User: The target is a lasso peptide biosynthesis protein from Gammaproteobacteria.

Target sequence: MVDAWLNTAGKLAEGLSNGKRLYHAYAALIRFIDADDWAGACHSSSAVLYILLSEMGFSPRLMIGEVRAPAGTFDHSWVEVEGKIFDAAAGYPGEECIDVGGSVFASVDLRTGRPTENDYGVSSQDGLDDVGRFVAGANLSDYAAGMPPGPSLWDLAKLIGAACGVKLKVGDLRRKYGKVQRTLASSEAVG

Starting minibinder: SIKEMIEIAKLASPIITELYEYYKKRGAGITKEDAMEYVLEELRKILPEKDMDLARSLVRFQLSR

Modelled complex:
Amino acid sequence: MVDAWLNTAGKLAEGLSNGKRLYHAYAALIRFIDADDWAGACHSSSAVLYILLSEMGFSPRLMIGEVRAPAGTFDHSWVEVEGKIFDAAAGYPGEECIDVGGSVFASVDLRTGRPTENDYGVSSQDGLDDVGRFVAGANLSDYAAGMPPGPSLWDLAKLIGAACGVKLKVGDLRRKYGKVQRTLASSEAVG
Amino acid sequence: SIKEMIEIAKLASPIITELYEYYKKRGAGITKEDAMEYVLEELRKILPEKDMDLARSLVRFQLSR
Repeated sequence: MVDAWLNTAGKLAEGLSNGKRLYHAYAALIRFIDADDWAGACHSSSAVLYILLSEMGFSPRLMIGEVRAPAGTFDHSWVEVEGKIFDAAAGYPGEECIDVGGSVFASVDLRTGRPTENDYGVSSQDGLDDVGRFVAGANLSDYAAGMPPGPSLWDLAKLIGAACGVKLKVGDLRRKYGKVQRTLASSEAVG
Repeated sequence: SIKEMIEIAKLASPIITELYEYYKKRGAGITKEDAMEYVLEELRKILPEKDMDLARSLVRFQLSR
């Protein structure tokens, strides 16, 4: 199924500035998520995509906030480029998580080929939960220091970057991106 | 506070690392539940009891990544 999603994403990329490079980063990420069964990893996978696109010369925004899907509202991280949403993890919910649609490329739900029904950056009375507040408040160095054993955030960025033709060094990534903090999203449409 | 959350996560990370390296070295695995119990018991030695609910949430997140 990921191949069908990527075929759709590839067509959408034709309408984007430097869309071929953007597509290669997104495809490398989603193939890794699918192959490694990396479900429920929106915070780490969005950070990887942010790093890859930054290294490729894009100006991505690394976002965190509440997302309203038809099935419910949840805390989430995603990437924005030129006002469009890139959210590979949406199609790979963790166990016990609701199904919120397919992965999102350029604000399109890849499962349906239509604009995502997910409303990114809404505000609820409760706001982010404890984990969401930690992720929003931590810079990437603090976030990465809290990751479980195995490849670090920086190791993952290097590994996935290699799959899309970007040669990266962990030390450089830590220096360049360690102080990056996610931008908390909010929607003015909520009253 | 966010500062407290960061401090707890940074205290937990080396405990998690040492635990998983112990099992990796022996060619064995550990369940998420057993890892949670071990890490939280180690944190209880150095954190106030009032912080343990937050620690549980953060360790659960760290073990799920």

All structures and effects on binding here are computed predictions, not measurements. What does M5->L/S13->M do to the binder?

Reply: Both residues sit in helix 1, with no assignable contacts because the starting design has no reliable placement on the target. The mutant is predicted to destabilize the complex, so the start remains the baseline. Its placement is also uncertain, leaving no contacts to explain the result.

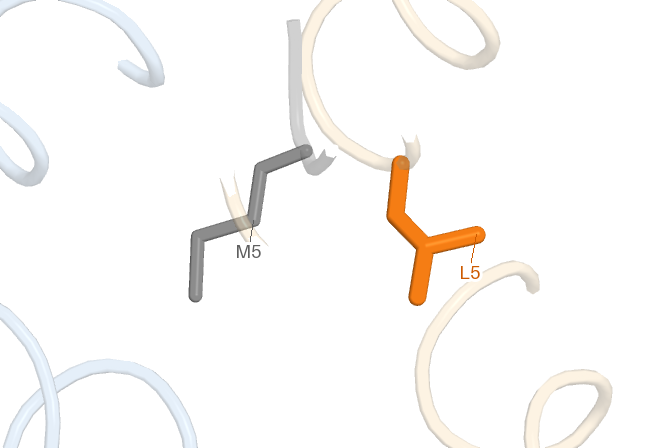
M5->L, with the old binder laid onto the new pose, the old side chain gray and the new one orange; target residues, blue in close-ups, are too distant to appear. Throughout, dashed lines are the polar contacts of just the one model drawn; the description keeps to bonds found in a majority of the models.

User: What about L54->V?

Reply: L54, in helix 3, likewise has no known partner. The modelled interface improves, and this mutant becomes the baseline. The binder now adopts a defined pose, with V54 just grazing target D130. So faint a contact hardly explains the gain; the smaller side chain may help the helices settle against the target.

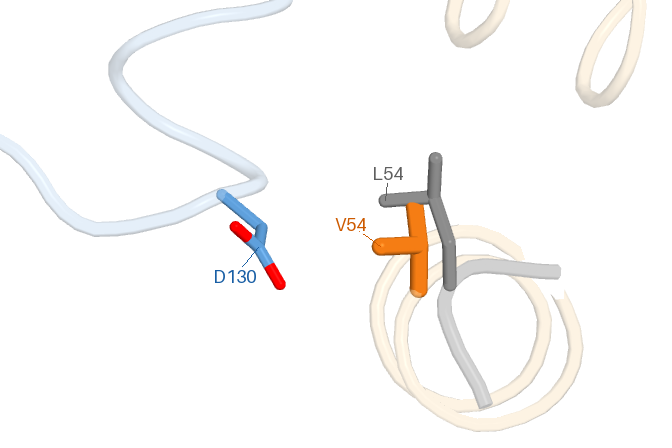
L54->V beside target D130.

User: How does K10->P fare?

Reply: K10, in helix 1, forms a salt bridge with target D142. The modelled interface deteriorates sharply, and K10 stays. The mutant has no dependable pose. Proline removes the positive charge and a backbone hydrogen bond donor, so it probably costs both the salt bridge and the regularity of the helix.

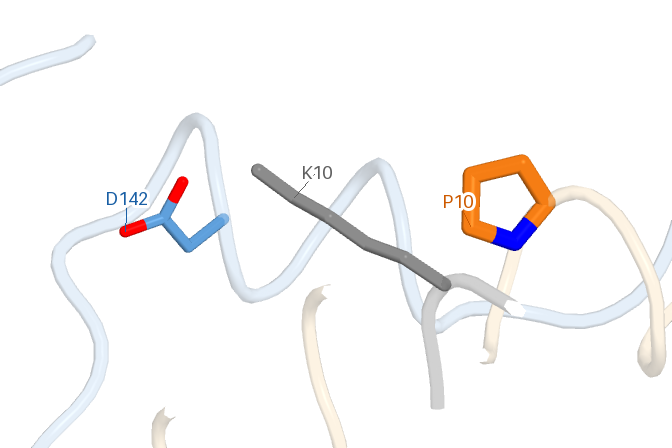
K10->P with target D142.

User: And F61->Q?

Reply: From helix 3, F61 nestles against target H43, V131, V135, Y143 and M147. Glutamine is predicted to destabilize the complex greatly and is not kept. The binder can no longer be placed reliably, plausibly because a flexible polar amide is a poor match for this largely hydrophobic pocket.

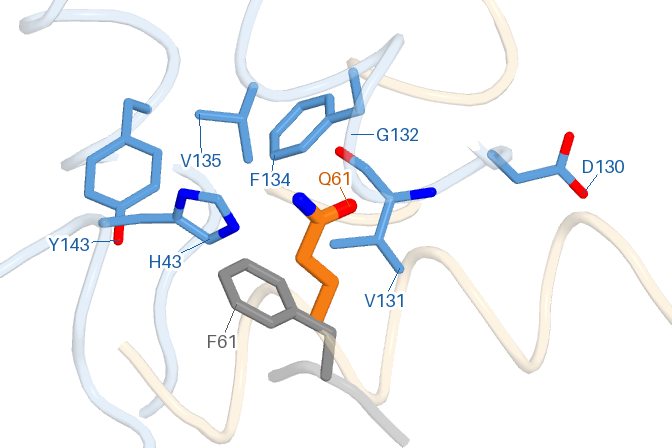
F61->Q laid onto the earlier pose, with target H43, D130, V131, G132, F134, V135 and Y143.

User: What happens with T17->Y/L58->M?

Reply: T17 in helix 1 rests on target P149, and L58 in helix 3 on target F134. The modelled interface is about as good as before, so the baseline stands. Both new residues keep those partners, but the pose shifts. Binder I2 gains target F134, A138 and D142, while binder I6, A9 and K10 lose their respective contacts with target A138, F134 and D142. These changes may cancel out.

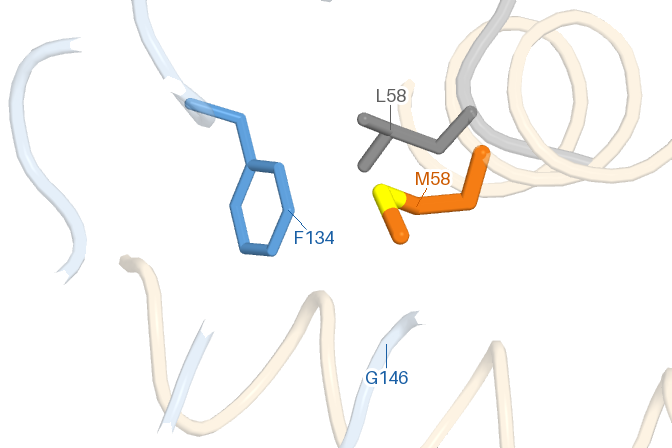
L58->M with target F134 and G146.

User: What does L63->E do?

Reply: L63, in helix 3, has no consistent contact with the target. The substitution is predicted to destabilize the complex and is dropped. The pose becomes uncertain, which no direct contact explains; leucine may support the binder's own fold in a way charged glutamate cannot.

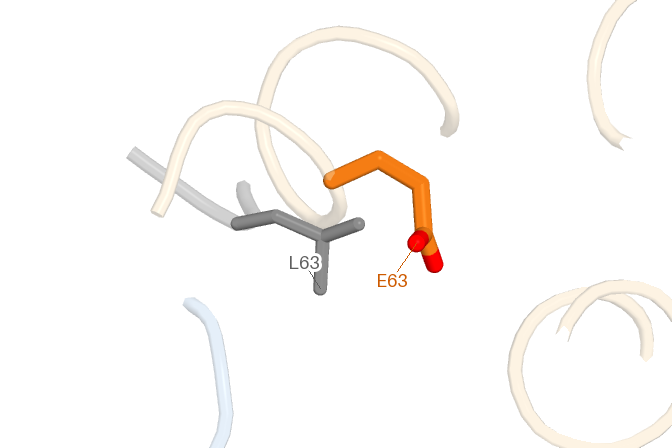
L63->E, with no target residue near enough to draw.

User: How about I16->R?

Reply: I16, in helix 1, only brushes target P148. With arginine the modelled interface deteriorates, so I16 remains. No clear pose emerges. A long, charged side chain may be ill suited to this nonpolar proline surface.

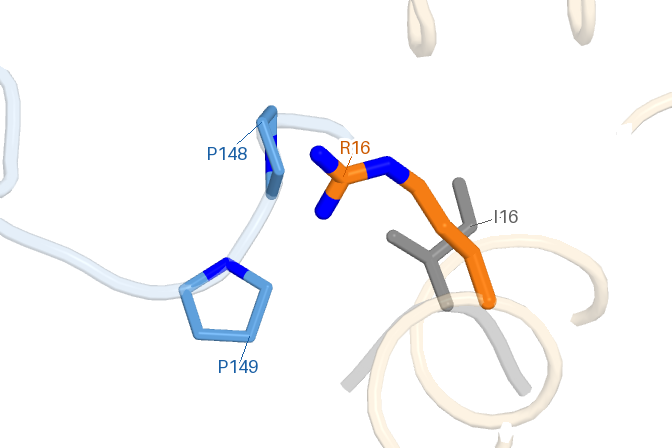
I16->R near target P148 and P149.

User: What is predicted for A9->P?

Reply: A9, in helix 1, lies against target F134 and G146. The prediction is a strongly destabilized complex, and the baseline is unchanged. The binder loses its defined placement, probably because proline distorts the helix where it runs close to the target.

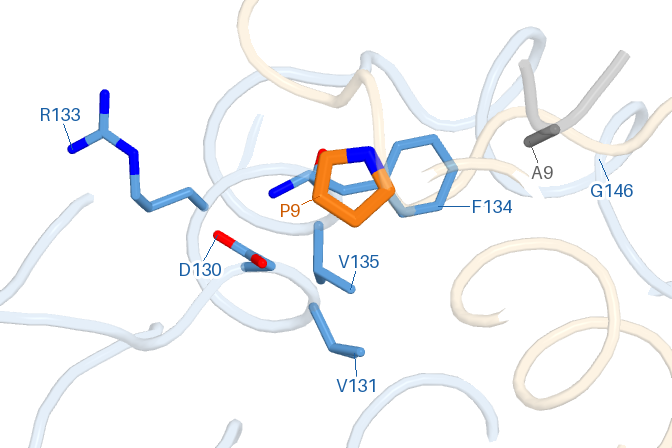
A9->P laid onto the earlier pose, with target D130, V131, R133, F134, V135 and G146.

User: And R65->K?

Reply: R65, in the binder's terminal loop, hydrogen bonds to the backbone of target P149 and P151. Predicted stability is essentially unchanged, and R65 is retained. Lysine only skims target W38 and P148. Elsewhere, binder S57 gains a hydrogen bond to target D130, and binder F61 loses target M147. The arginine's hydrogen bonds therefore seem dispensable, or easily compensated.

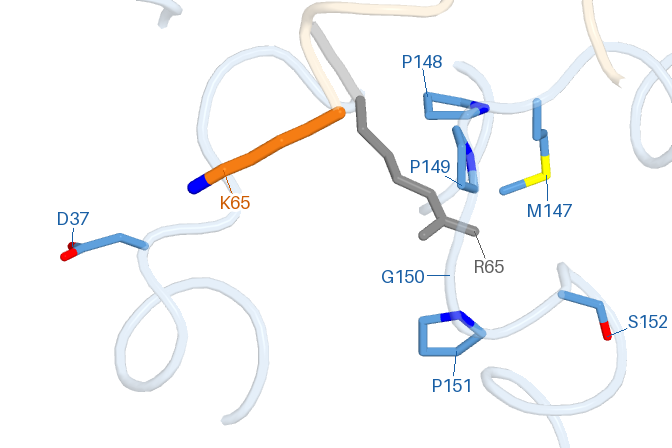
R65->K with target D37 and M147 through S152.

User: What does A9->N give?

Reply: The baseline still has alanine against target F134 and G146. The modelled interface holds about level, so A9 stays. Asparagine keeps the F134 contact and hydrogen bonds to the backbone of target A145. Binder Y20 gains target P149, and binder R65 gains target Y143 and M147, while binder S13 and F61 lose their contacts with M147. Since a somewhat larger polar residue fits, proline's problem was more likely backbone geometry than size.

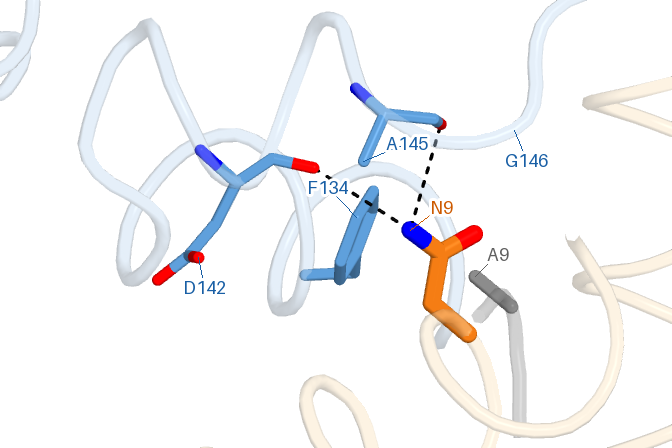
A9->N with target F134, D142, A145 and G146.

User: How does F61->L turn out?

Reply: F61 occupies the pocket of target H43, V131, V135, Y143 and M147. The modelled interface deteriorates severely, and leucine is discarded. As with glutamine, there is no trustworthy pose. Hydrophobicity alone appears insufficient: the pocket may need the size and flat face of an aromatic ring.

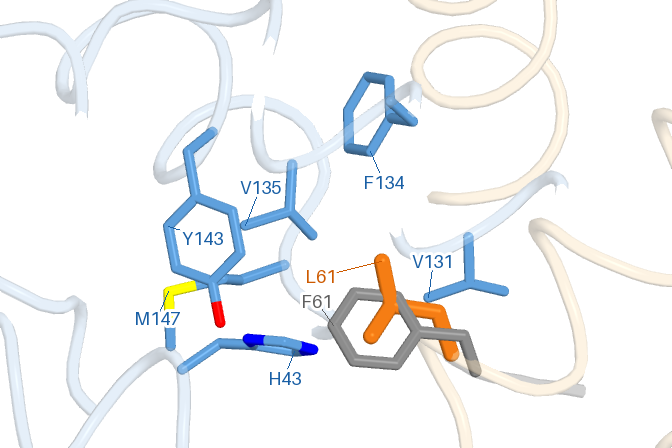
F61->L with target H43, V131, F134, V135, Y143 and M147.

User: And F61->W?

Reply: This replaces the same phenylalanine in the same pocket. Tryptophan is predicted to stabilize the complex greatly and joins V54 in the baseline. It keeps target H43, V131, Y143 and M147, gives up V135, and reaches F134 and P148. Binder S57 now packs against and hydrogen bonds to target D130, and binder L58 meets target V131. The larger ring system probably fills the pocket better and seats helix 3 more snugly.

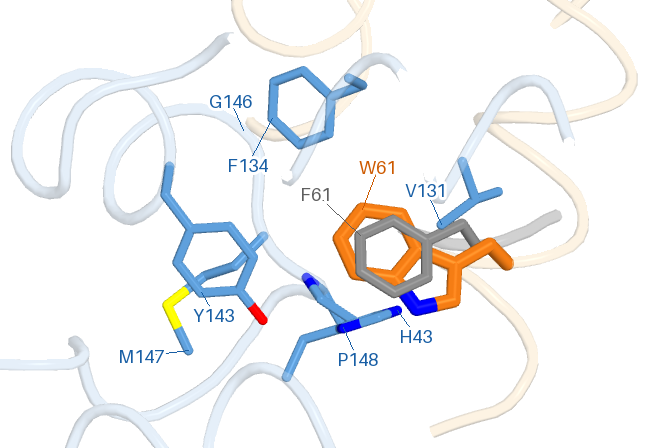
F61->W with target H43, V131, F134, Y143, G146, M147 and P148.

User: What comes of G29->E/K32->R?

Reply: G29 lies in a loop with no lasting target contact, while K32 in helix 2 forms a salt bridge with target E95. The modelled interface hardly changes, and neither substitution is carried forward. E29 finds no steady partner and R32 preserves the bridge, suggesting that either positive side chain serves.

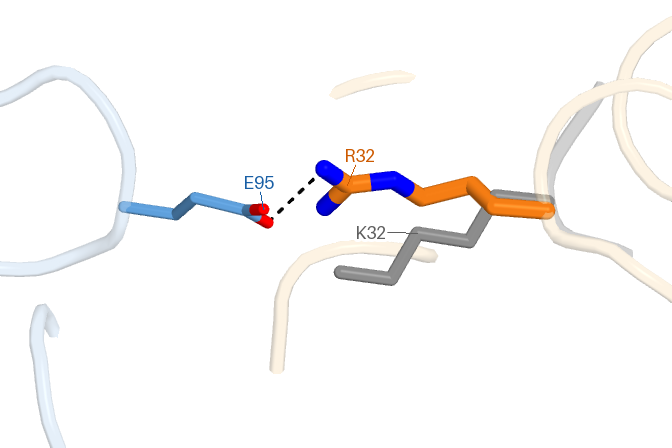
K32->R with target E95.

User: What about A12->G/S13->R?

Reply: Both are in helix 1. A12 has no persistent target contact; S13 touches target G146 and hydrogen bonds to the backbone of M147. The modelled interface improves, and the pair enters the baseline. R13 keeps those interactions, lies along target M147 and P149, and adds a hydrogen bond to the backbone of G150. Binder Y20 also gains target P149, while G12 stays unengaged. Arginine's reach and hydrogen bond donors plausibly suit this target loop, though neither substitution is tested alone, so the credit cannot be divided.

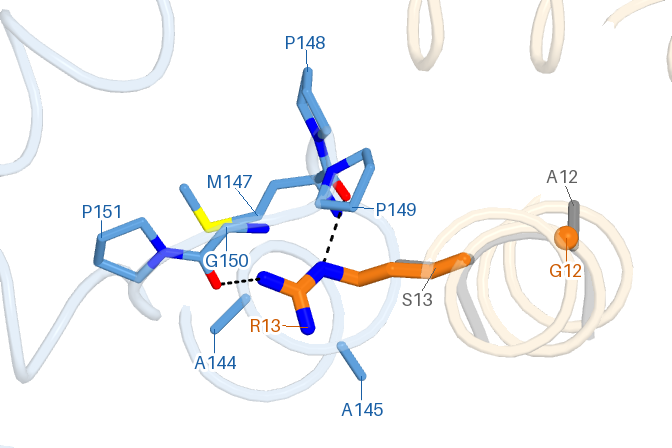
A12->G/S13->R with target A144, A145 and M147 through P151.

User: What does R13->W do?

Reply: R13 contacts target G146, M147 and P149 and bonds to the backbone of M147 and G150. Replacing it is predicted to destabilize the complex markedly, so arginine stays. W13 lies against target M147, P148 and P149 and hydrogen bonds to the backbone of G146 and M147, but not G150. The pose shifts: binder I2 trades target R133 for F134, A138 and D142, and binder M5 loses target D130 and R133. The rigid, bulky ring may lever helix 1 out of position.

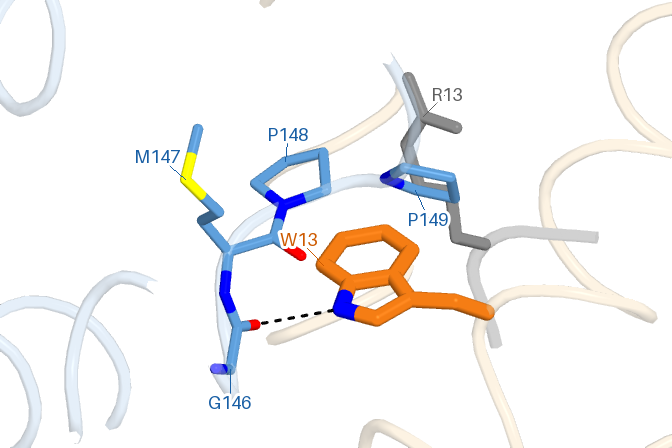
R13->W, with the old binder laid onto the new pose, beside target G146, M147, P148 and P149.

User: Which design is best overall, and what does this target want from a binder?

Reply: The best carries A12->G/S13->R/L54->V/F61->W. Its modelled interface is confidently placed and greatly improved over the start.

Final sequence: SIKEMIEIAKLGRPIITELYEYYKKRGAGITKEDAMEYVLEELRKILPEKDMDVARSLVRWQLSR

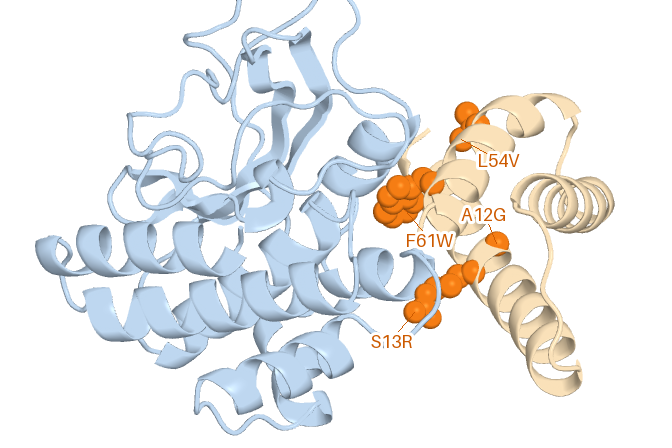
The final complex, with the target pale blue, the binder pale orange and side chains that differ from the start as orange spheres.

The predictions favor, above all, a large aromatic at binder position 61, in the pocket around target H43, V131, Y143 and M147. Tryptophan does best of those tried. They also favor arginine at 13, tested alongside G12, reaching the backbone of the target loop from M147 to G150, and valine over leucine at 54.

Around these, the binder's nonpolar M5, I6, A9 and L58 cover target F134, while I16 and Y20 rest on target P149. Positive residues at binder positions 10 and 32 pair with target D142 and E95, and binder S57 and Q62 hydrogen bond to target D130 and the G146 backbone, respectively.

The predictions disfavor proline at binder positions 9 and 10, glutamine or leucine at 61, tryptophan at 13, arginine at 16 and glutamate at 63.